# Reading a minibinder's interface with a cytochrome b5 domain

Our target is a cytochrome b5 heme-binding domain-containing protein from diatoms (Bacillariophyta): MSRPATTTITLEECDKHASEGDFWVVVETYVLDLSSFLQHHPGRARKIIQKRKELGCDITPNFLNHFGHTVRTFRQACQEFDRTQEPVSFDFQETANNKNAPVVILGKIGSG

We start from this 88-residue minibinder: NSASSKKLEKLIKEFKEKIEKLKKALEDYYEKAGGNKNLQQMIQGIQFGLFMIEYSMPFEEKDLEEDIKEIEELRKEFEELVEKAKSQ

This is the structural model for those sequences.
Amino acid sequence: MSRPATTTITLEECDKHASEGDFWVVVETYVLDLSSFLQHHPGRARKIIQKRKELGCDITPNFLNHFGHTVRTFRQACQEFDRTQEPVSFDFQETANNKNAPVVILGKIGSG
Amino acid sequence: NSASSKKLEKLIKEFKEKIEKLKKALEDYYEKAGGNKNLQQMIQGIQFGLFMIEYSMPFEEKDLEEDIKEIEELRKEFEELVEKAKSQ
């Protein structure tokens, strides 16, 4: 088994992380930890968790149809992850109320 | 059930229109914010919140009404941000 934090994550493992405090999604092949964001938005978190039950953990089409500079920030984080093979933290939200709610790239989807 | 179906269709249309209008306004202002990185980061925060509303779009009238109110709250937050940036 490869190191749990850095290289490949199965879809089966990703599916175990579907609760407010422990919530992963997939964009393209990258596994994103959204736990910090959901903990700061509990009302929205319930709706997001319900949608994940309906659609699965892969949010690629929804995410890529969003704003170009948001996708660019994600692309830059992906490039850093590919280079280092270490978790990469990036933040869309820096307000007084959301300072430590980063999105973290944990790894890539793989067969095992 | 025809009247309930028409209300749902109206709410879906309103949701999508408000999402797209706010998306455009946020994108346009992000470009105007240029070298002001703090302002751009604050705009990105609103954009990510709007993405989460769009992603989790419901199909029930009550939830759509709630979400339309949340979109309007984000729009107000954006407008207040713009006003602060103008008034210095």

The binder's second helix lies across the site, setting F48, F51, M52 and Y55 against a largely hydrophobic target surface that includes F37, I48, I59, F63 and F92. Helices 1 and 2 meet the target's H66–H69 stretch, while acidic residues on helix 3 pair with the target's R44 and K47.

Every structure and binding verdict here comes from computation, with nothing measured. Each step mutates the best design so far, which I call the template.

## Helix 2 and the flank of helix 3

We begin on helix 2 with Q44E, which is predicted to improve binding. The glutamine rests against target H69 and F92 and hydrogen-bonds to T73. The glutamate keeps a bond to target T73, settles against V71 and T73, and adds bonds to the backbone of R72 and T73. Those two begin a target helix, where exposed backbone amides plausibly welcome a carboxylate. This variant becomes the template.

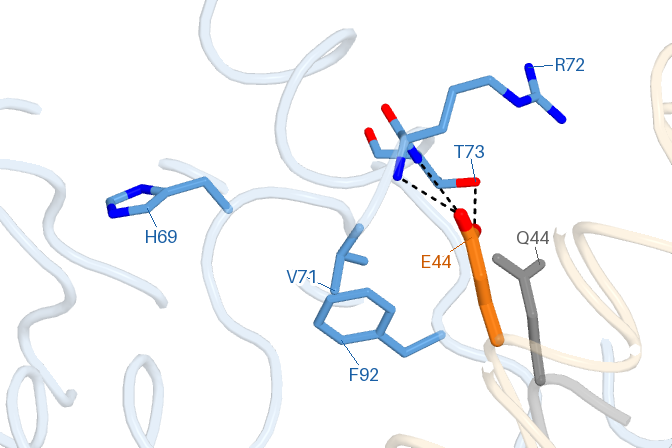
Q44E beside target H69, V71, R72, T73 and F92, with the old side chain gray, the new one orange and the target's residues blue. Throughout, dashed lines are the polar contacts of just the one model drawn; the text counts only contacts that most of the models share.

The F51M variant, also on helix 2, is modelled as neither stronger nor weaker than the template. Methionine loses target I59 but retains N62, F63, H66 and F67, so a flexible hydrophobic chain seems able to stand in for the ring. We keep F51.

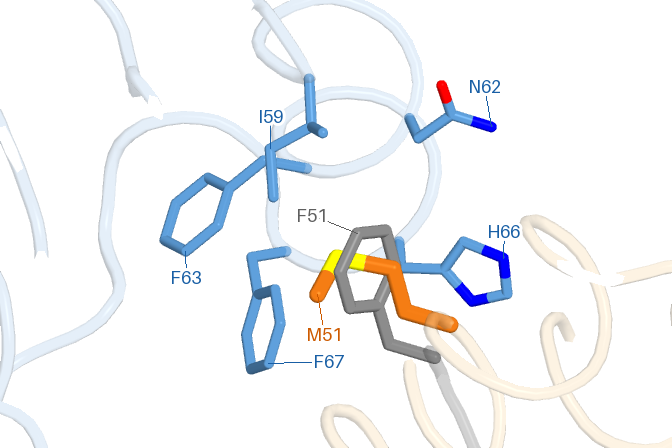
F51M among target I59, N62, F63, H66 and F67.

As I read the prediction, E77N on helix 3 is a non-event for binding. The glutamate leans on target T95, which the shorter asparagine only grazes. That contact apparently matters little, and the template stands.

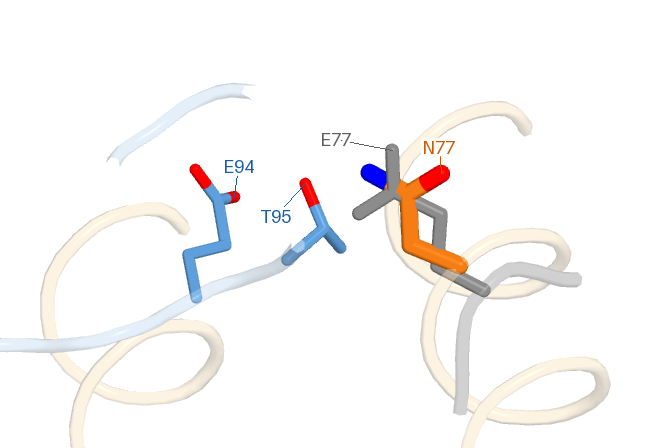
E77N near target E94 and T95.

Given Y55V on helix 2, predicted binding drops sharply. Tyrosine spans target K51, I59 and N62; valine reaches only N62, and the whole binder shifts, costing its E44 a hydrogen bond to target T73. I infer that the large ring helps seat the helix, and Y55 stays.

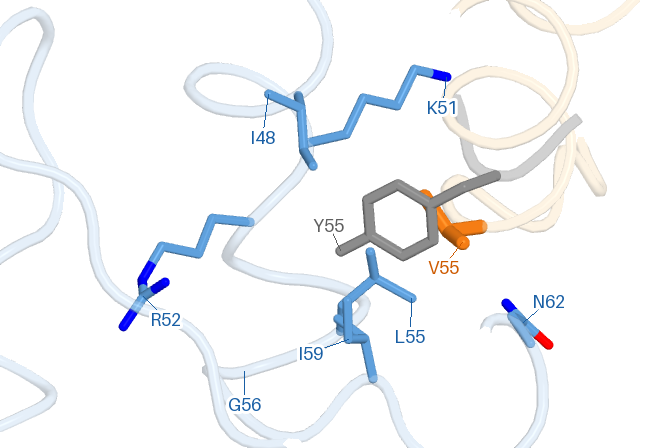
Y55V with target I48, K51, L55, I59 and N62.

With E44I on helix 2 and D63N and E66Q on helix 3, expected affinity sinks far below the template's. The mutations remove the carboxylates that bond to target R72 and T73 and pair with target K47, along with an aspartate that merely brushes K47. The variant has no reliable placement, so I can neither describe new contacts nor blame one mutation.

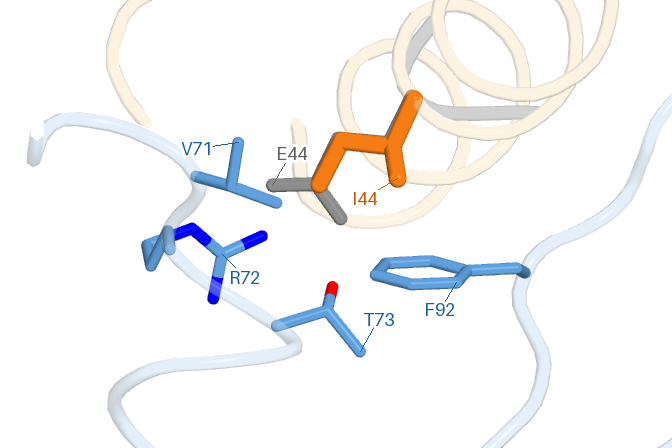
E44I laid onto the earlier design's pose, near target V71, R72, T73 and F92.

## The hydrophobic center and its rim

M52L, on helix 2, is predicted to impair binding. Both side chains touch target F37, R44 and I48, so the contacts do not explain the loss. Perhaps branched leucine fits less comfortably than pliable methionine, which we retain.

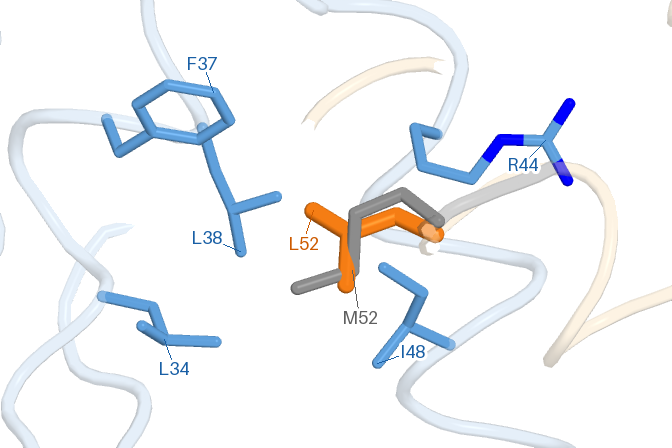
M52L among target L34, F37, L38, R44 and I48.

Built from the same template, M42G is computed to be the weaker binder. Either residue only skims target Q93, so the contacts again offer no answer. Glycine favors helices poorly and may loosen helix 2.

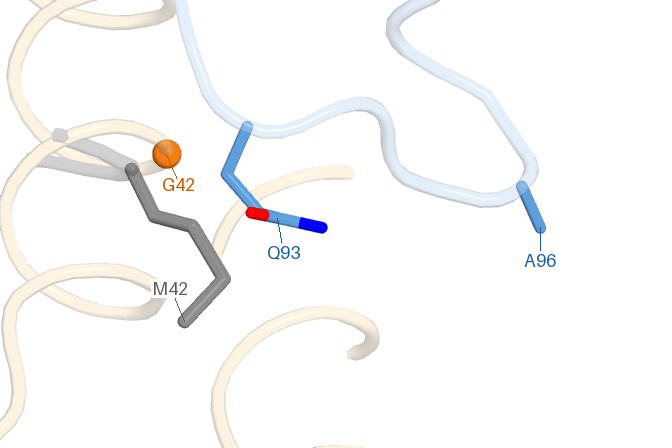
M42G near target Q93 and A96.

The way I see the prediction, E54L on helix 2 with E70S and E77G on helix 3 is a loss for binding. Leucine trades a hydrogen bond to target H66 for simple packing, serine gives up the salt bridge to target R44, and glycine lets go of target T95. The lost polar bonds are plausible culprits, though this step cannot separate them. None of these mutations is kept.

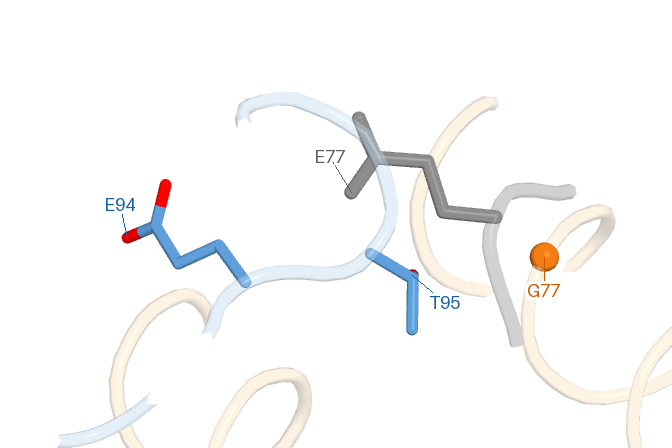
E77G near target E94 and T95.

Given L50F on helix 2, modelled binding stays level. Both residues lie against target H66, while binder Q47 loses its backbone hydrogen bond to that histidine. The larger ring brings no evident benefit, so L50 remains.

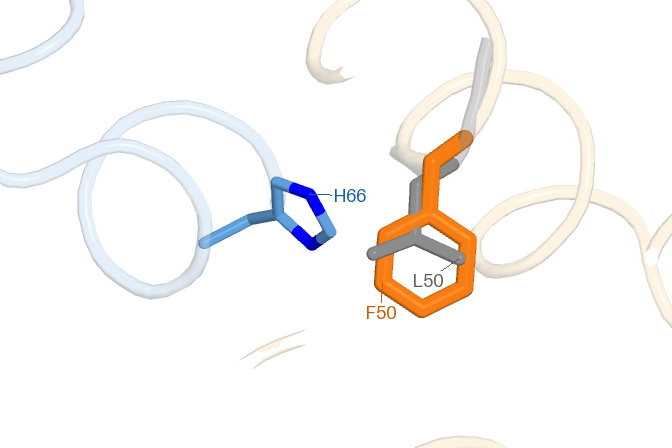
L50F beside target H66.

## Helix 3 and the basic patch

The D63E variant's expected affinity stays level with the template's. Either acid on helix 3 makes only glancing contact with target K47, so the extra length seems to buy nothing. We keep D63.

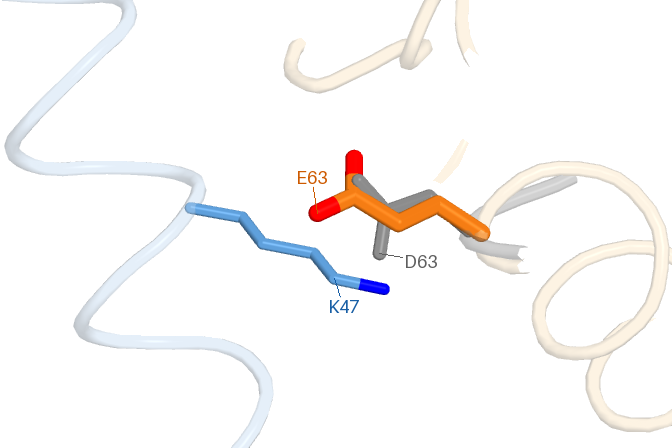
D63E beside target K47.

E77T, farther along that helix, is predicted to make no difference to binding. Threonine rests on target T95 just as glutamate does. Together with the asparagine result, this suggests a tolerant position, and the template is unchanged.

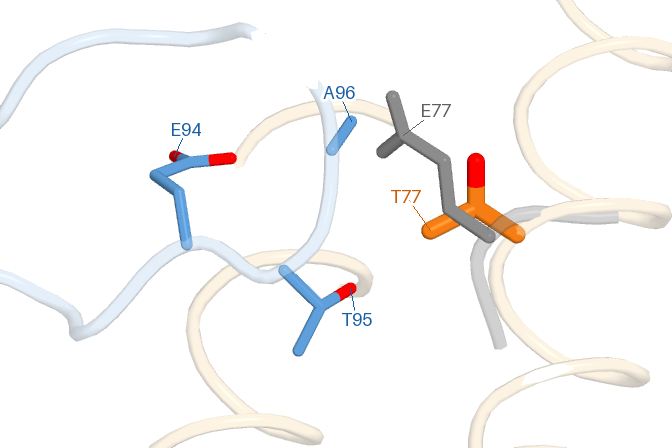
E77T near target E94, T95 and A96.

The variant combining F51L, I53E and S56Y on helix 2 is modelled as much the weaker binder. In the template, F51 nestles among target I59, N62, F63, H66 and F67, and I53 touches target R44. Binder S56 hydrogen-bonds to that arginine and sits against target K47 and I48. No trustworthy pose emerges for the variant. Tyrosine might crowd the serine's space, or leucine might underfill the ring's, but neither idea is tested alone.

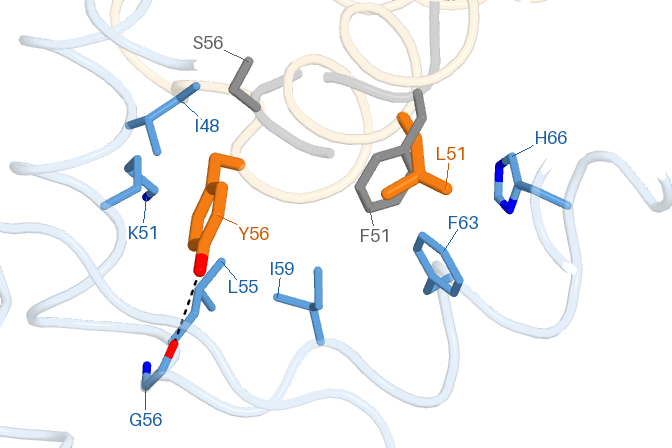
S56Y and F51L with target I48, K51, I59, F63 and H66.

## The target's stretch from N62 to T73

On my reading of the model, E27D on helix 1 with F51Y and E54D on helix 2 is a gain for binding. Where E27 hardly reaches target H66, D27 hydrogen-bonds to the backbone of target G68. Y51 gives up target I59 and F67, keeps N62, F63 and H66, and adds a hydrogen bond to N62 and a backbone one to H66. D54 preserves the bond to target H66 and now also lies against it.

This partly polar surface seems to reward well-placed hydrogen bonds, though no single mutation can take the credit. All three enter the template.

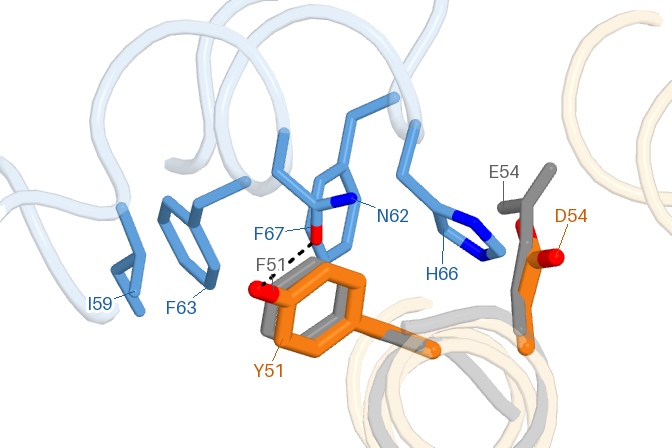
F51Y and E54D with target I59, N62, F63, H66 and F67.

Given E44H on helix 2 of this new template, computed binding drops steeply. Histidine abandons the glutamate's bonds to target R72 and T73, bonding instead to H69 and the backbone of F92. Binder D27 and Q40 also lose their bonds to target G68 and R72, respectively. The new contacts apparently cannot replace the carboxylate's grip, so E44 stays.

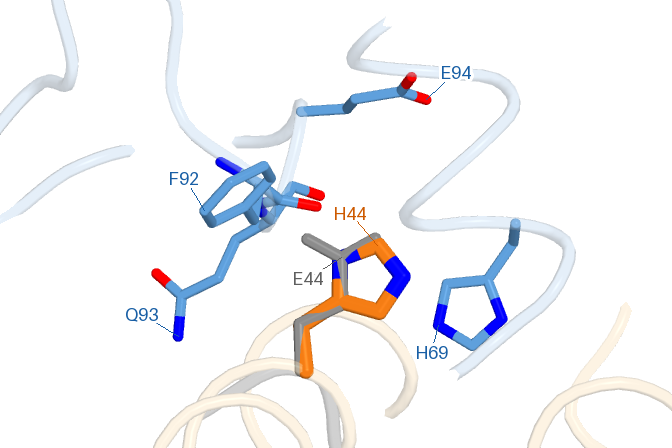
E44H with the old binder laid onto the new pose, near target H69, F92, Q93 and E94.

With K16D on helix 1 and Q47E and I53V on helix 2, predicted affinity sinks far below the template's. The local contacts hardly explain it: position 16 has no steady partner either way, E47 keeps the glutamine's contacts and adds a bond to target T70, and V53 still touches target R44. Elsewhere, binder D27 and Q40 again lose their bonds. The added negative charge may unsettle the fit along this loop, but the cause is not isolated, and we keep the template.

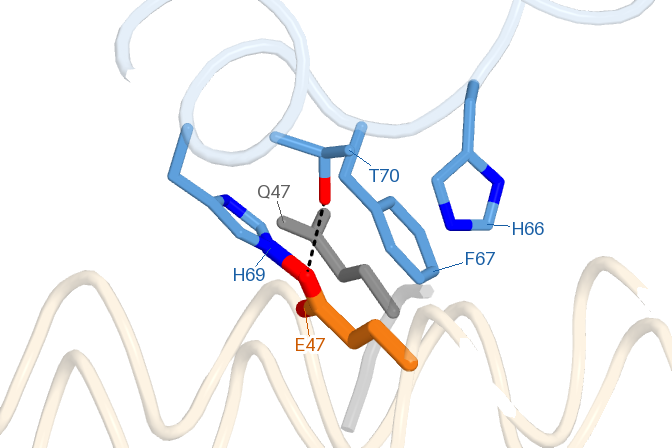
Q47E beside target H66, F67, H69 and T70.

D27E and Y30G on helix 1, with G49R on helix 2, are predicted to impair binding severely. E27 loses the bond to target G68, and G30 has no ring to lay against target H69. R49 touches target H41, whereas the glycine makes a backbone bond to target N97. Lost support for the loop and added bulk could both contribute, and the variant is set aside.

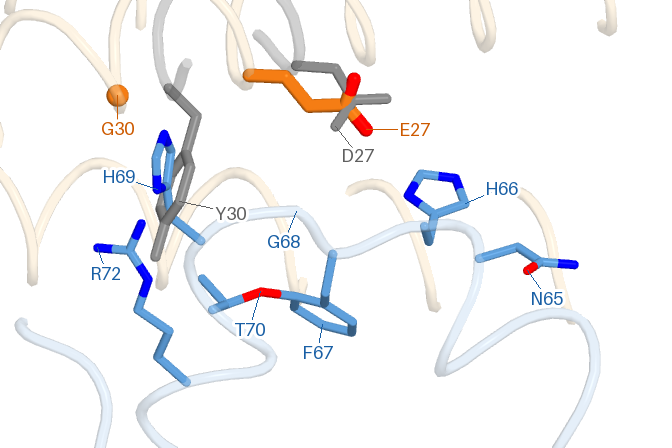
D27E and Y30G with target N65, H66, G68, H69 and R72.

## The whole interface

The best design carries Q44E, E27D, F51Y and E54D. It has a confidently modelled interface and is predicted to bind far better than the start.

Here is its sequence: NSASSKKLEKLIKEFKEKIEKLKKALDDYYEKAGGNKNLQQMIEGIQFGLYMIDYSMPFEEKDLEEDIKEIEELRKEFEELVEKAKSQ

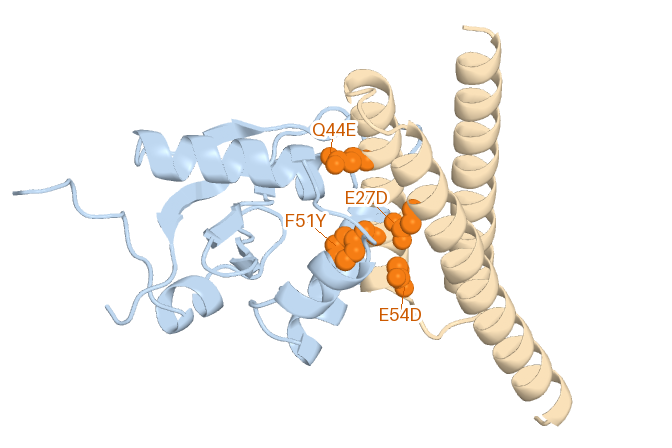
The final complex, with the target pale blue, the binder pale orange and side chains that differ from the start as orange spheres.

So what does this target want? The predictions favor glutamate at binder position 44, facing the backbone of target R72 and T73. They favor a large ring at 55 and methionine over leucine at 52, on the hydrophobic face they share with binder F48. Position 51 accepts phenylalanine or methionine, and does best as tyrosine accompanied by aspartates at 27 and 54.

The favored design also retains its Y30, Q47, I53, small G49 and S56, and the helix 3 acids facing target R44 and K47, although the evidence for keeping these comes only from contacts and combined mutations. Binder positions 50, 63 and 77 tolerate the single substitutions tried. What the predictions discourage is shrinking 55 to valine, putting histidine at 44, or introducing glycine into the helix at 42, even though that position scarcely meets the target.